The target was an NADPH-dependent FMN reductase-like domain-containing protein from Actinomycetaceae, and the sequence used may represent one domain of it.

Target sequence: MPRKYLFINASAKKDGSTVECGTALLEGLESEQIHLVDYRIGFFGQSFDDDEFDAVLEKMLAADVIVLGSPVYTETMSAAARTLLERLETHPRAEELSGREFAYFIQGYGPTRLAVESTTASVRNAVEPRGARFLGAASDMVELAELREAIDSQEAEASHE

The site lay mostly on helices and adjoining loops, where hydrophobic side chains were bordered by acidic ones. A 63-residue minibinder faced it with two helices joined by a loop.

Starting binder: SRIRREIERAFRALVRFLGWFSRFMAKAGGASEEYKEYEREKAAAYVRRLLERIARLLEEERR

The two are predicted to dock like this:
Amino acid sequence: MPRKYLFINASAKKDGSTVECGTALLEGLESEQIHLVDYRIGFFGQSFDDDEFDAVLEKMLAADVIVLGSPVYTETMSAAARTLLERLETHPRAEELSGREFAYFIQGYGPTRLAVESTTASVRNAVEPRGARFLGAASDMVELAELREAIDSQEAEASHE
Amino acid sequence: SRIRREIERAFRALVRFLGWFSRFMAKAGGASEEYKEYEREKAAAYVRRLLERIARLLEEERR
């Protein structure tokens, strides 16, 4: 069975460079794309009756591989990405992500090493303790291409040679 | 064969990357020339690695 991919766009733009990278990364794969700006997600500690984090979680649970893509905003990931991770870390159903795989990319004109390393660590810390496997991170077009090669290699292994 | 499938994957990776990189550079007009040159250097190195991989696999297949 082909694996199902979810691209989570954490950019404020639904038609910008972050989406272009995520679309390119998953071209030809069975994928769905969502934009965090379409969801009302309170940051950790907020309590809204119309909070939609659970809807995003259901999308993640329906996928085999989740790709989080963020632009560089103020030298780090977007607030939307940060909020998603903090809400995920503290969610009572986060353990249901066990067995799923996560990939991450941050895009911009030359993200700093600090931005890449700290945000990658944040994604790993949010998902690996829940039993998910981290596939890798990308911060430029070559690294994005290498991430796709890793995806393709795993697809080939899963299909029996 | 396994080797043939690896060649096909490497070739697809090469074609895909060339398309991606072309589109990325076309839209990087706001970036400095120094940034763009560094990206081209990384791209050239990656393409060389893919071509070397393909060449090795083709030689291995011929044996």

Binder helix 1 placed F17, W20 and F24 around the target's M141, the loop lay beside the target's Y109, and helix 2 ran along the target from D140 to E149. Binding was never measured; all structures and outcomes here were computed predictions. Each mutant was made from the best design so far, called the template, and compared with it.

## Mutant 1: positions 28, 43, 49 and 50

Once A to Y at position 28, A to F at 43, R to Y at 49 and L to N at 50 were made, the binder was predicted to grip the target far more loosely than the template did. No reliable pose emerged. In the template, R49 had formed a salt bridge with the target's E146, while the other three residues only grazed the target. Lost charge or added bulk may have mattered, but no single swap could be blamed.

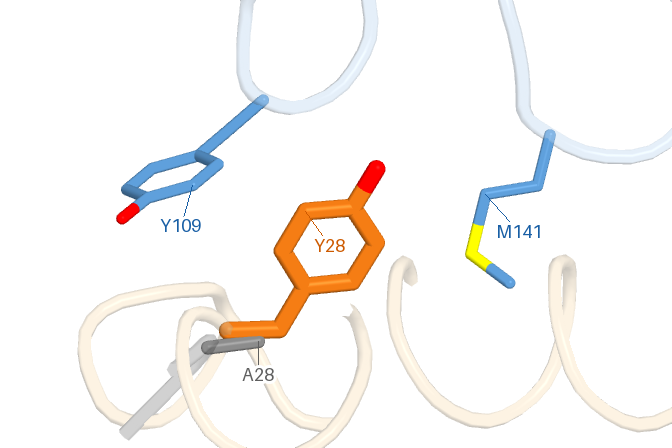
A to Y at position 28 near target Y109 and M141, with the old side chain gray, the new one orange and target residues blue. Throughout, dashed lines are the polar contacts of just the one model drawn; some don't hold up in repeat predictions, and the text doesn't count them.

## Mutant 2: position 17

This mutant carried F to L at position 17, and predicted binding was diminished. From helix 1, the phenylalanine had lain against the target's M141, V142 and A145, whereas leucine reached only M141. The binder's F21 and F24 picked up contacts with target M141 and C21, respectively, but these apparently could not replace the broad ring.

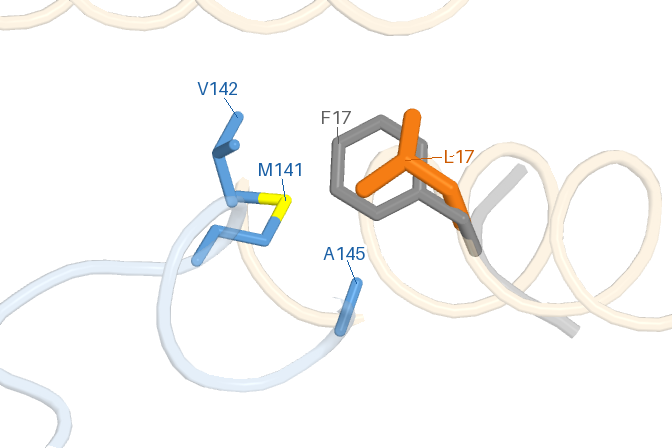
F to L at position 17, with target M141, V142 and A145.

## Mutant 3: position 27

For modelled binding, K to R at position 27 was neutral. At this helix 1 position, arginine kept the salt bridge to the target's E20 and the backbone hydrogen bond to its Y109, suggesting that either positive side chain would serve. An added hydrogen bond to target S17 brought no evident gain, and lysine stayed.

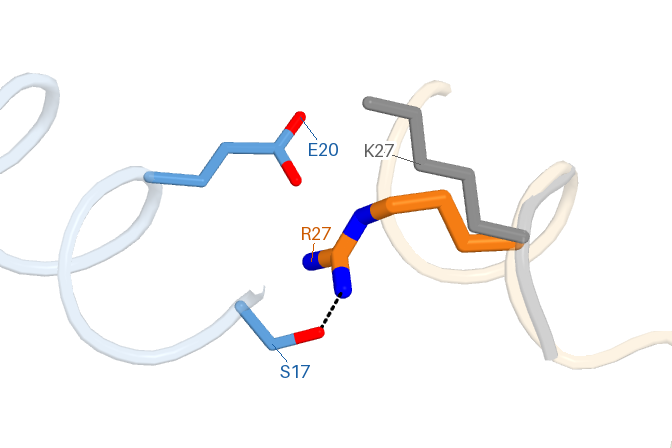
K to R at position 27, with target S17 and E20.

## Mutant 4: position 49

Following R to N at position 49, the binder was expected to bind more weakly. The salt bridge from helix 2 to the target's E146 disappeared, and asparagine found no lasting partner. It was probably too short, and lacked the charge, to engage this acidic edge.

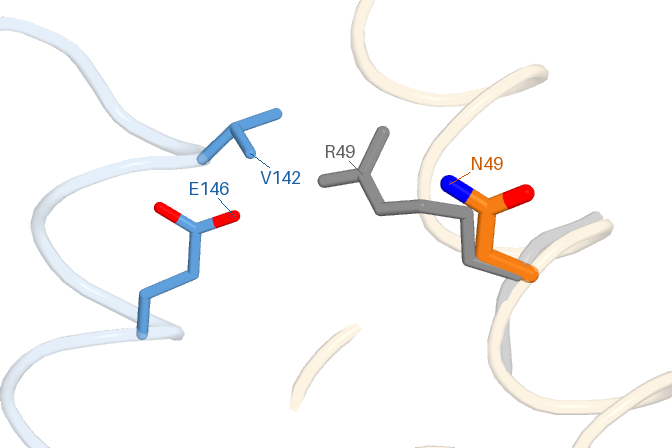
R to N at position 49, with target V142 and E146.

## Mutant 5: position 28

When edited by A to M at position 28, the binder was predicted to bind about as strongly. Methionine reached from the loop to rest on the target's Y109, which alanine had only brushed, and the binder's Y35 gained a hydrogen bond to the backbone of target G110. The extra contact conferred no clear advantage, so the template was kept.

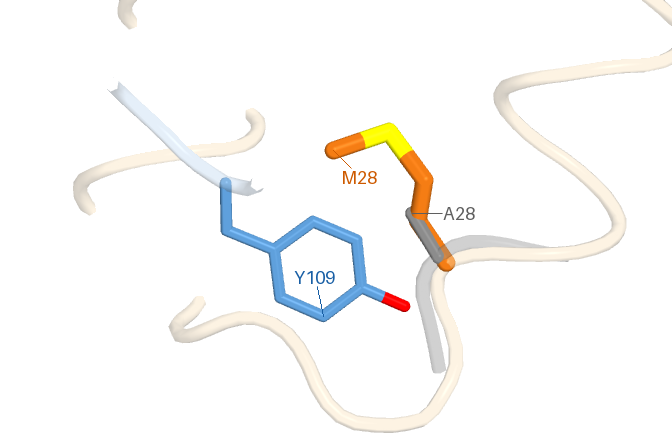
A to M at position 28, with target Y109.

## Mutant 6: position 43

Placed in the template, A to V at position 43 seemed unfavorable to computed binding. Both side chains merely skimmed the target's V142. Elsewhere on helix 2, K42 gained contacts, including a salt bridge to target E143, while Y35 lost its packing against target Y109. The branched valine, less suited to helices than alanine, may have shifted how this helix sat.

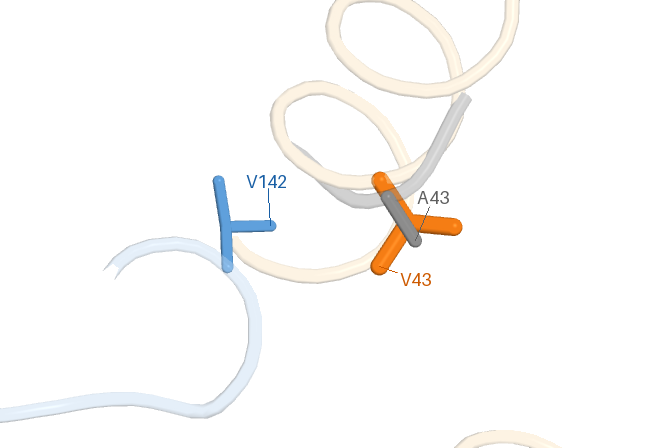
A to V at position 43, with target V142.

## Mutant 7: position 41

Once E to R at position 41 was made, the binder was predicted to grip more tightly, and this mutant became the template. Neither side chain at this helix 2 position touched the target steadily, so contacts did not explain the gain. A more positive binder may simply have suited the acidic site.

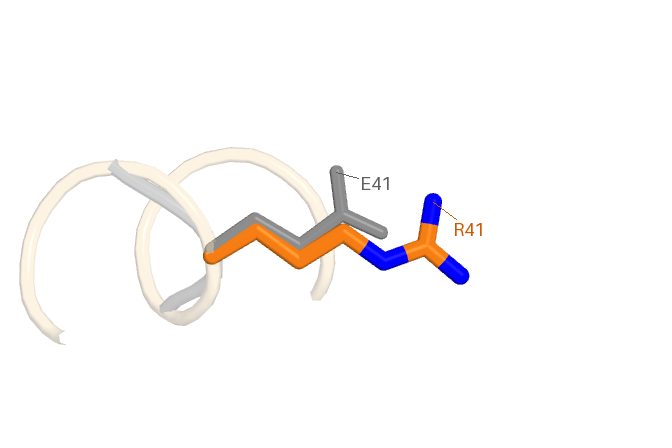
E to R at position 41, with no target residue near enough to draw.

## Mutant 8: position 24

This mutant carried F to Y at position 24, and modelled binding was enhanced. Tyrosine kept the contact between helix 1 and the target's M141 and also reached its C21 and Y109. The binder's Y38 and E39 gained hydrogen bonds to target D140 and the M141 backbone, respectively, although K27 lost its backbone bond to target Y109. A ring with a polar tip plausibly suited this border between hydrophobic patch and loop. The swap joined R41 in the template.

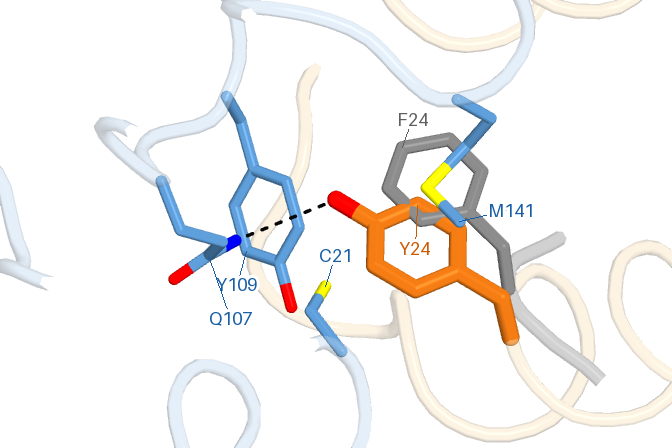
F to Y at position 24, with target C21, Q107, Y109 and M141.

## Mutant 9: positions 5, 24, 27 and 39

For predicted binding, the combination of R to N at position 5, Y to F at 24, K to A at 27 and E to R at 39 was detrimental. The ring at 24 traded the target's C21 and Y109 for its E20 and A24. Alanine gave up the salt bridge to target E20, R39 lacked the hydrogen bond to the target's M141 backbone, and N5 lost a faint touch on target H160. Reversing the previous gain probably contributed, but the effects could not be separated.

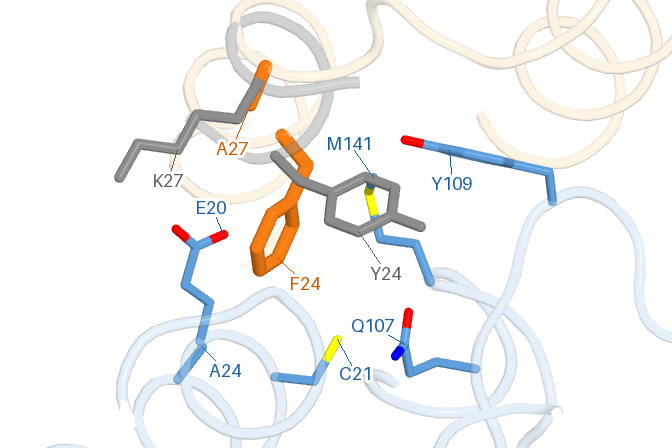
Y to F at position 24 and K to A at 27, with target E20, C21, A24, Q107, Y109 and M141.

## Mutant 10: positions 9, 21, 31 and 46

Following R to N at position 9, F to L at 21, A to M at 31 and Y to N at 46, the binder was expected to bind far more weakly. It could no longer be placed with confidence. In the template, R9, F21 and A31 had touched the target's D152, M141 and Y109, respectively. The binder's Y46 had covered target V142, A145 and E149 and hydrogen-bonded to the last, making its loss a plausible but unproven cause.

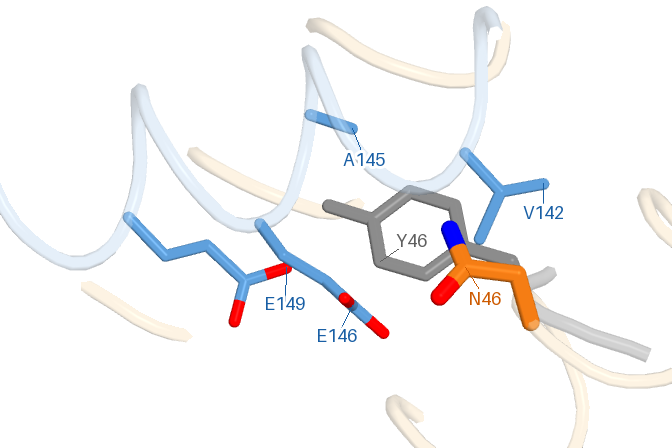
Y to N at position 46, with target V142, A145, E146 and E149.

## Mutant 11: positions 13, 28, 38 and 39

When edited by A to L at positions 13 and 28, Y to A at 38 and E to D at 39, the binder was predicted to bind much less strongly. The leucines kept the alanines' partners, target E149 and Y109, but the shortened residues at 38 and 39 let go of target D140 and M141. The binder's Y24 and K42 also lost packing, though its Y35 gained a hydrogen bond to the backbone of target G108. Crowding and lost reach could both have contributed.

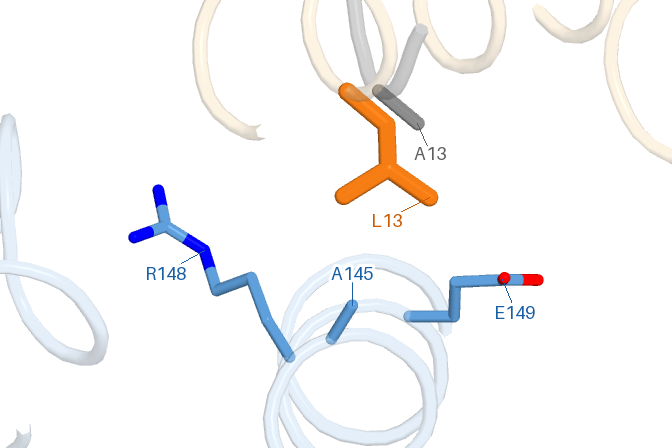
A to L at position 13, with target A145, R148 and E149.

## Mutant 12: position 49

Placed in the template, R to K at position 49 seemed inconsequential for computed binding, and it was not adopted. Lysine preserved the salt bridge with the target's E146. Set beside the asparagine result, this suggested that a long, positive side chain mattered more than arginine's particular shape.

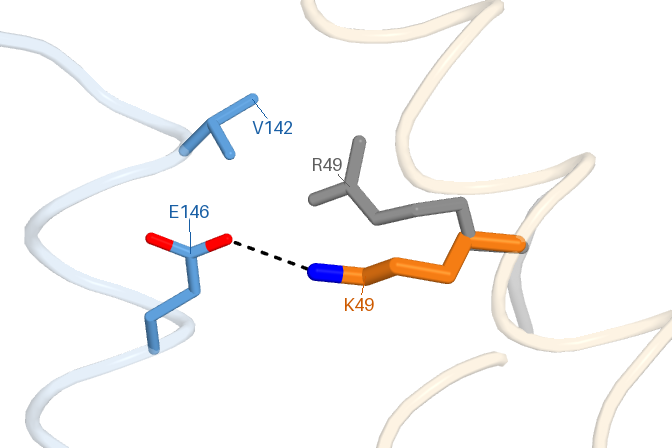
R to K at position 49, with target V142 and E146.

## Mutant 13: position 16

Once R to A at position 16 was made, the binder was predicted to grip more loosely. From helix 1, arginine had formed a salt bridge with the target's D152 and lain against its R148 despite their like charges. With alanine, the binder took a different pose, in which this residue only brushed target M141. The arginine may therefore have helped to set the binder's orientation.

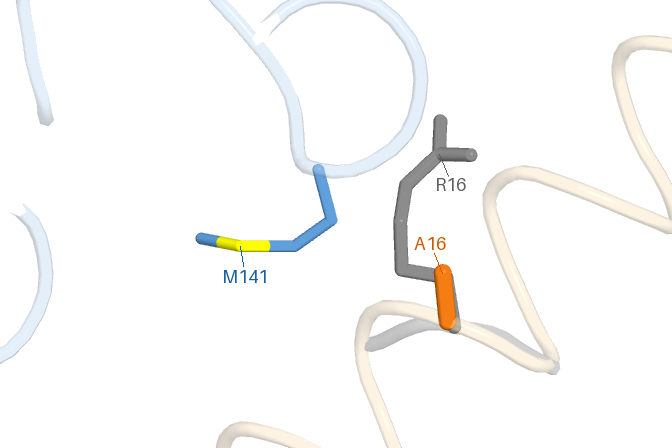
R to A at position 16, with target M141 and the old binder laid onto the new pose.

## Mutant 14: position 39

This mutant carried E to M at position 39, and predicted binding was essentially preserved. Methionine leaned on the target's D140, abandoning glutamate's hydrogen bond to the M141 backbone. The binder's Y38 came off target D140 and its F17 off target M141, while K27 regained its backbone bond to target Y109. The lost contacts appeared dispensable or compensated, and the template stood.

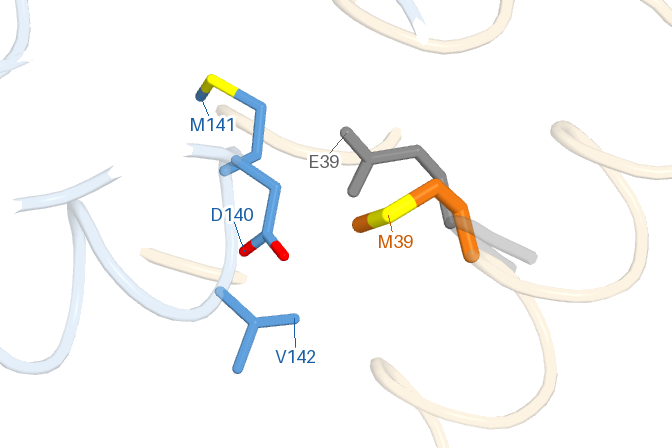
E to M at position 39, with target D140, M141 and V142.

## Mutant 15: position 28

For modelled binding, A to G at position 28 was detrimental. In this template alanine rested on the target's Y109, which glycine scarcely reached, and the hydrogen bonds from binder Y38 and E39 also vanished. Since methionine had been tolerated earlier, the cost probably came from having no side chain, through lost packing or a more flexible loop.

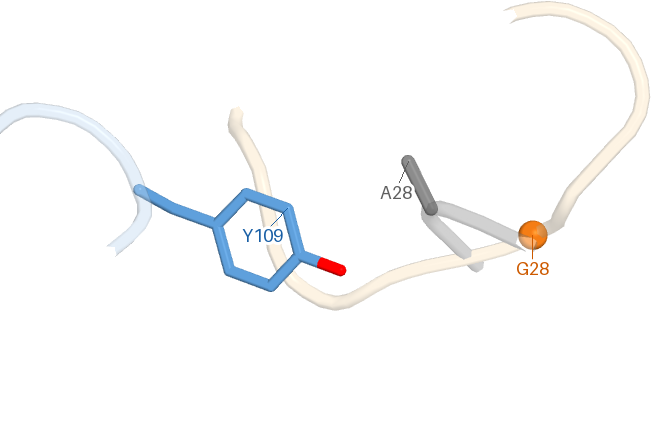
A to G at position 28, with target Y109.

## Mutant 16: positions 5, 19, 21 and 38

Following R to E at position 5, G to I at 19, F to N at 21 and Y to R at 38, the binder was expected to bind more strongly, and all four swaps were kept. E5 hydrogen-bonded to the target's H160, and the binder's Y24 gained packing against target Q107. I19 made no steady contact, though replacing glycine may have stabilized helix 1. Meanwhile, binder N21 and E39 withdrew from target M141, and R38 lacked tyrosine's bond to target D140. The gain could be credited only to the set.

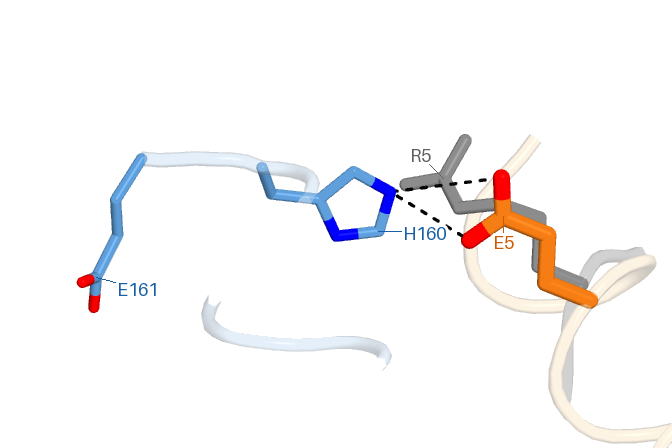
R to E at position 5, with target H160 and E161.

## The resulting design

Mutant 16 was the best overall, with far better predicted binding than the starting binder. It differed from the start by E5, I19, N21, Y24, R38 and R41, and its interface was modelled with confidence.

Final binder: SRIREEIERAFRALVRFLIWNSRYMAKAGGASEEYKERERRKAAAYVRRLLERIARLLEEERR

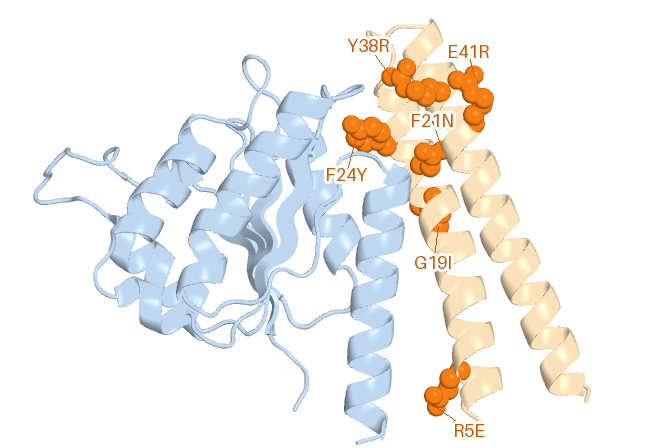
The whole final complex, with the target pale blue, the binder pale orange and side chains that differ from the start as orange spheres.

The predictions favored an aromatic center around the target's M141, V142 and A145. Phenylalanine was preferred to leucine at binder position 17, and tyrosine to phenylalanine at 24, where it finally hydrogen-bonded to target Q107. The binder's W20 and Y46 also made broad contacts, although neither was tested alone.

Around this center, the predictions favored long, positive side chains: binder R16 facing target D152, lysine or arginine at 27 facing E20, and either at 49 facing E146. Arginine was also preferred to glutamate at 41, without steady contact. They disfavored glycine at 28, valine in place of alanine at 43, and short, uncharged residues at 16 or 49.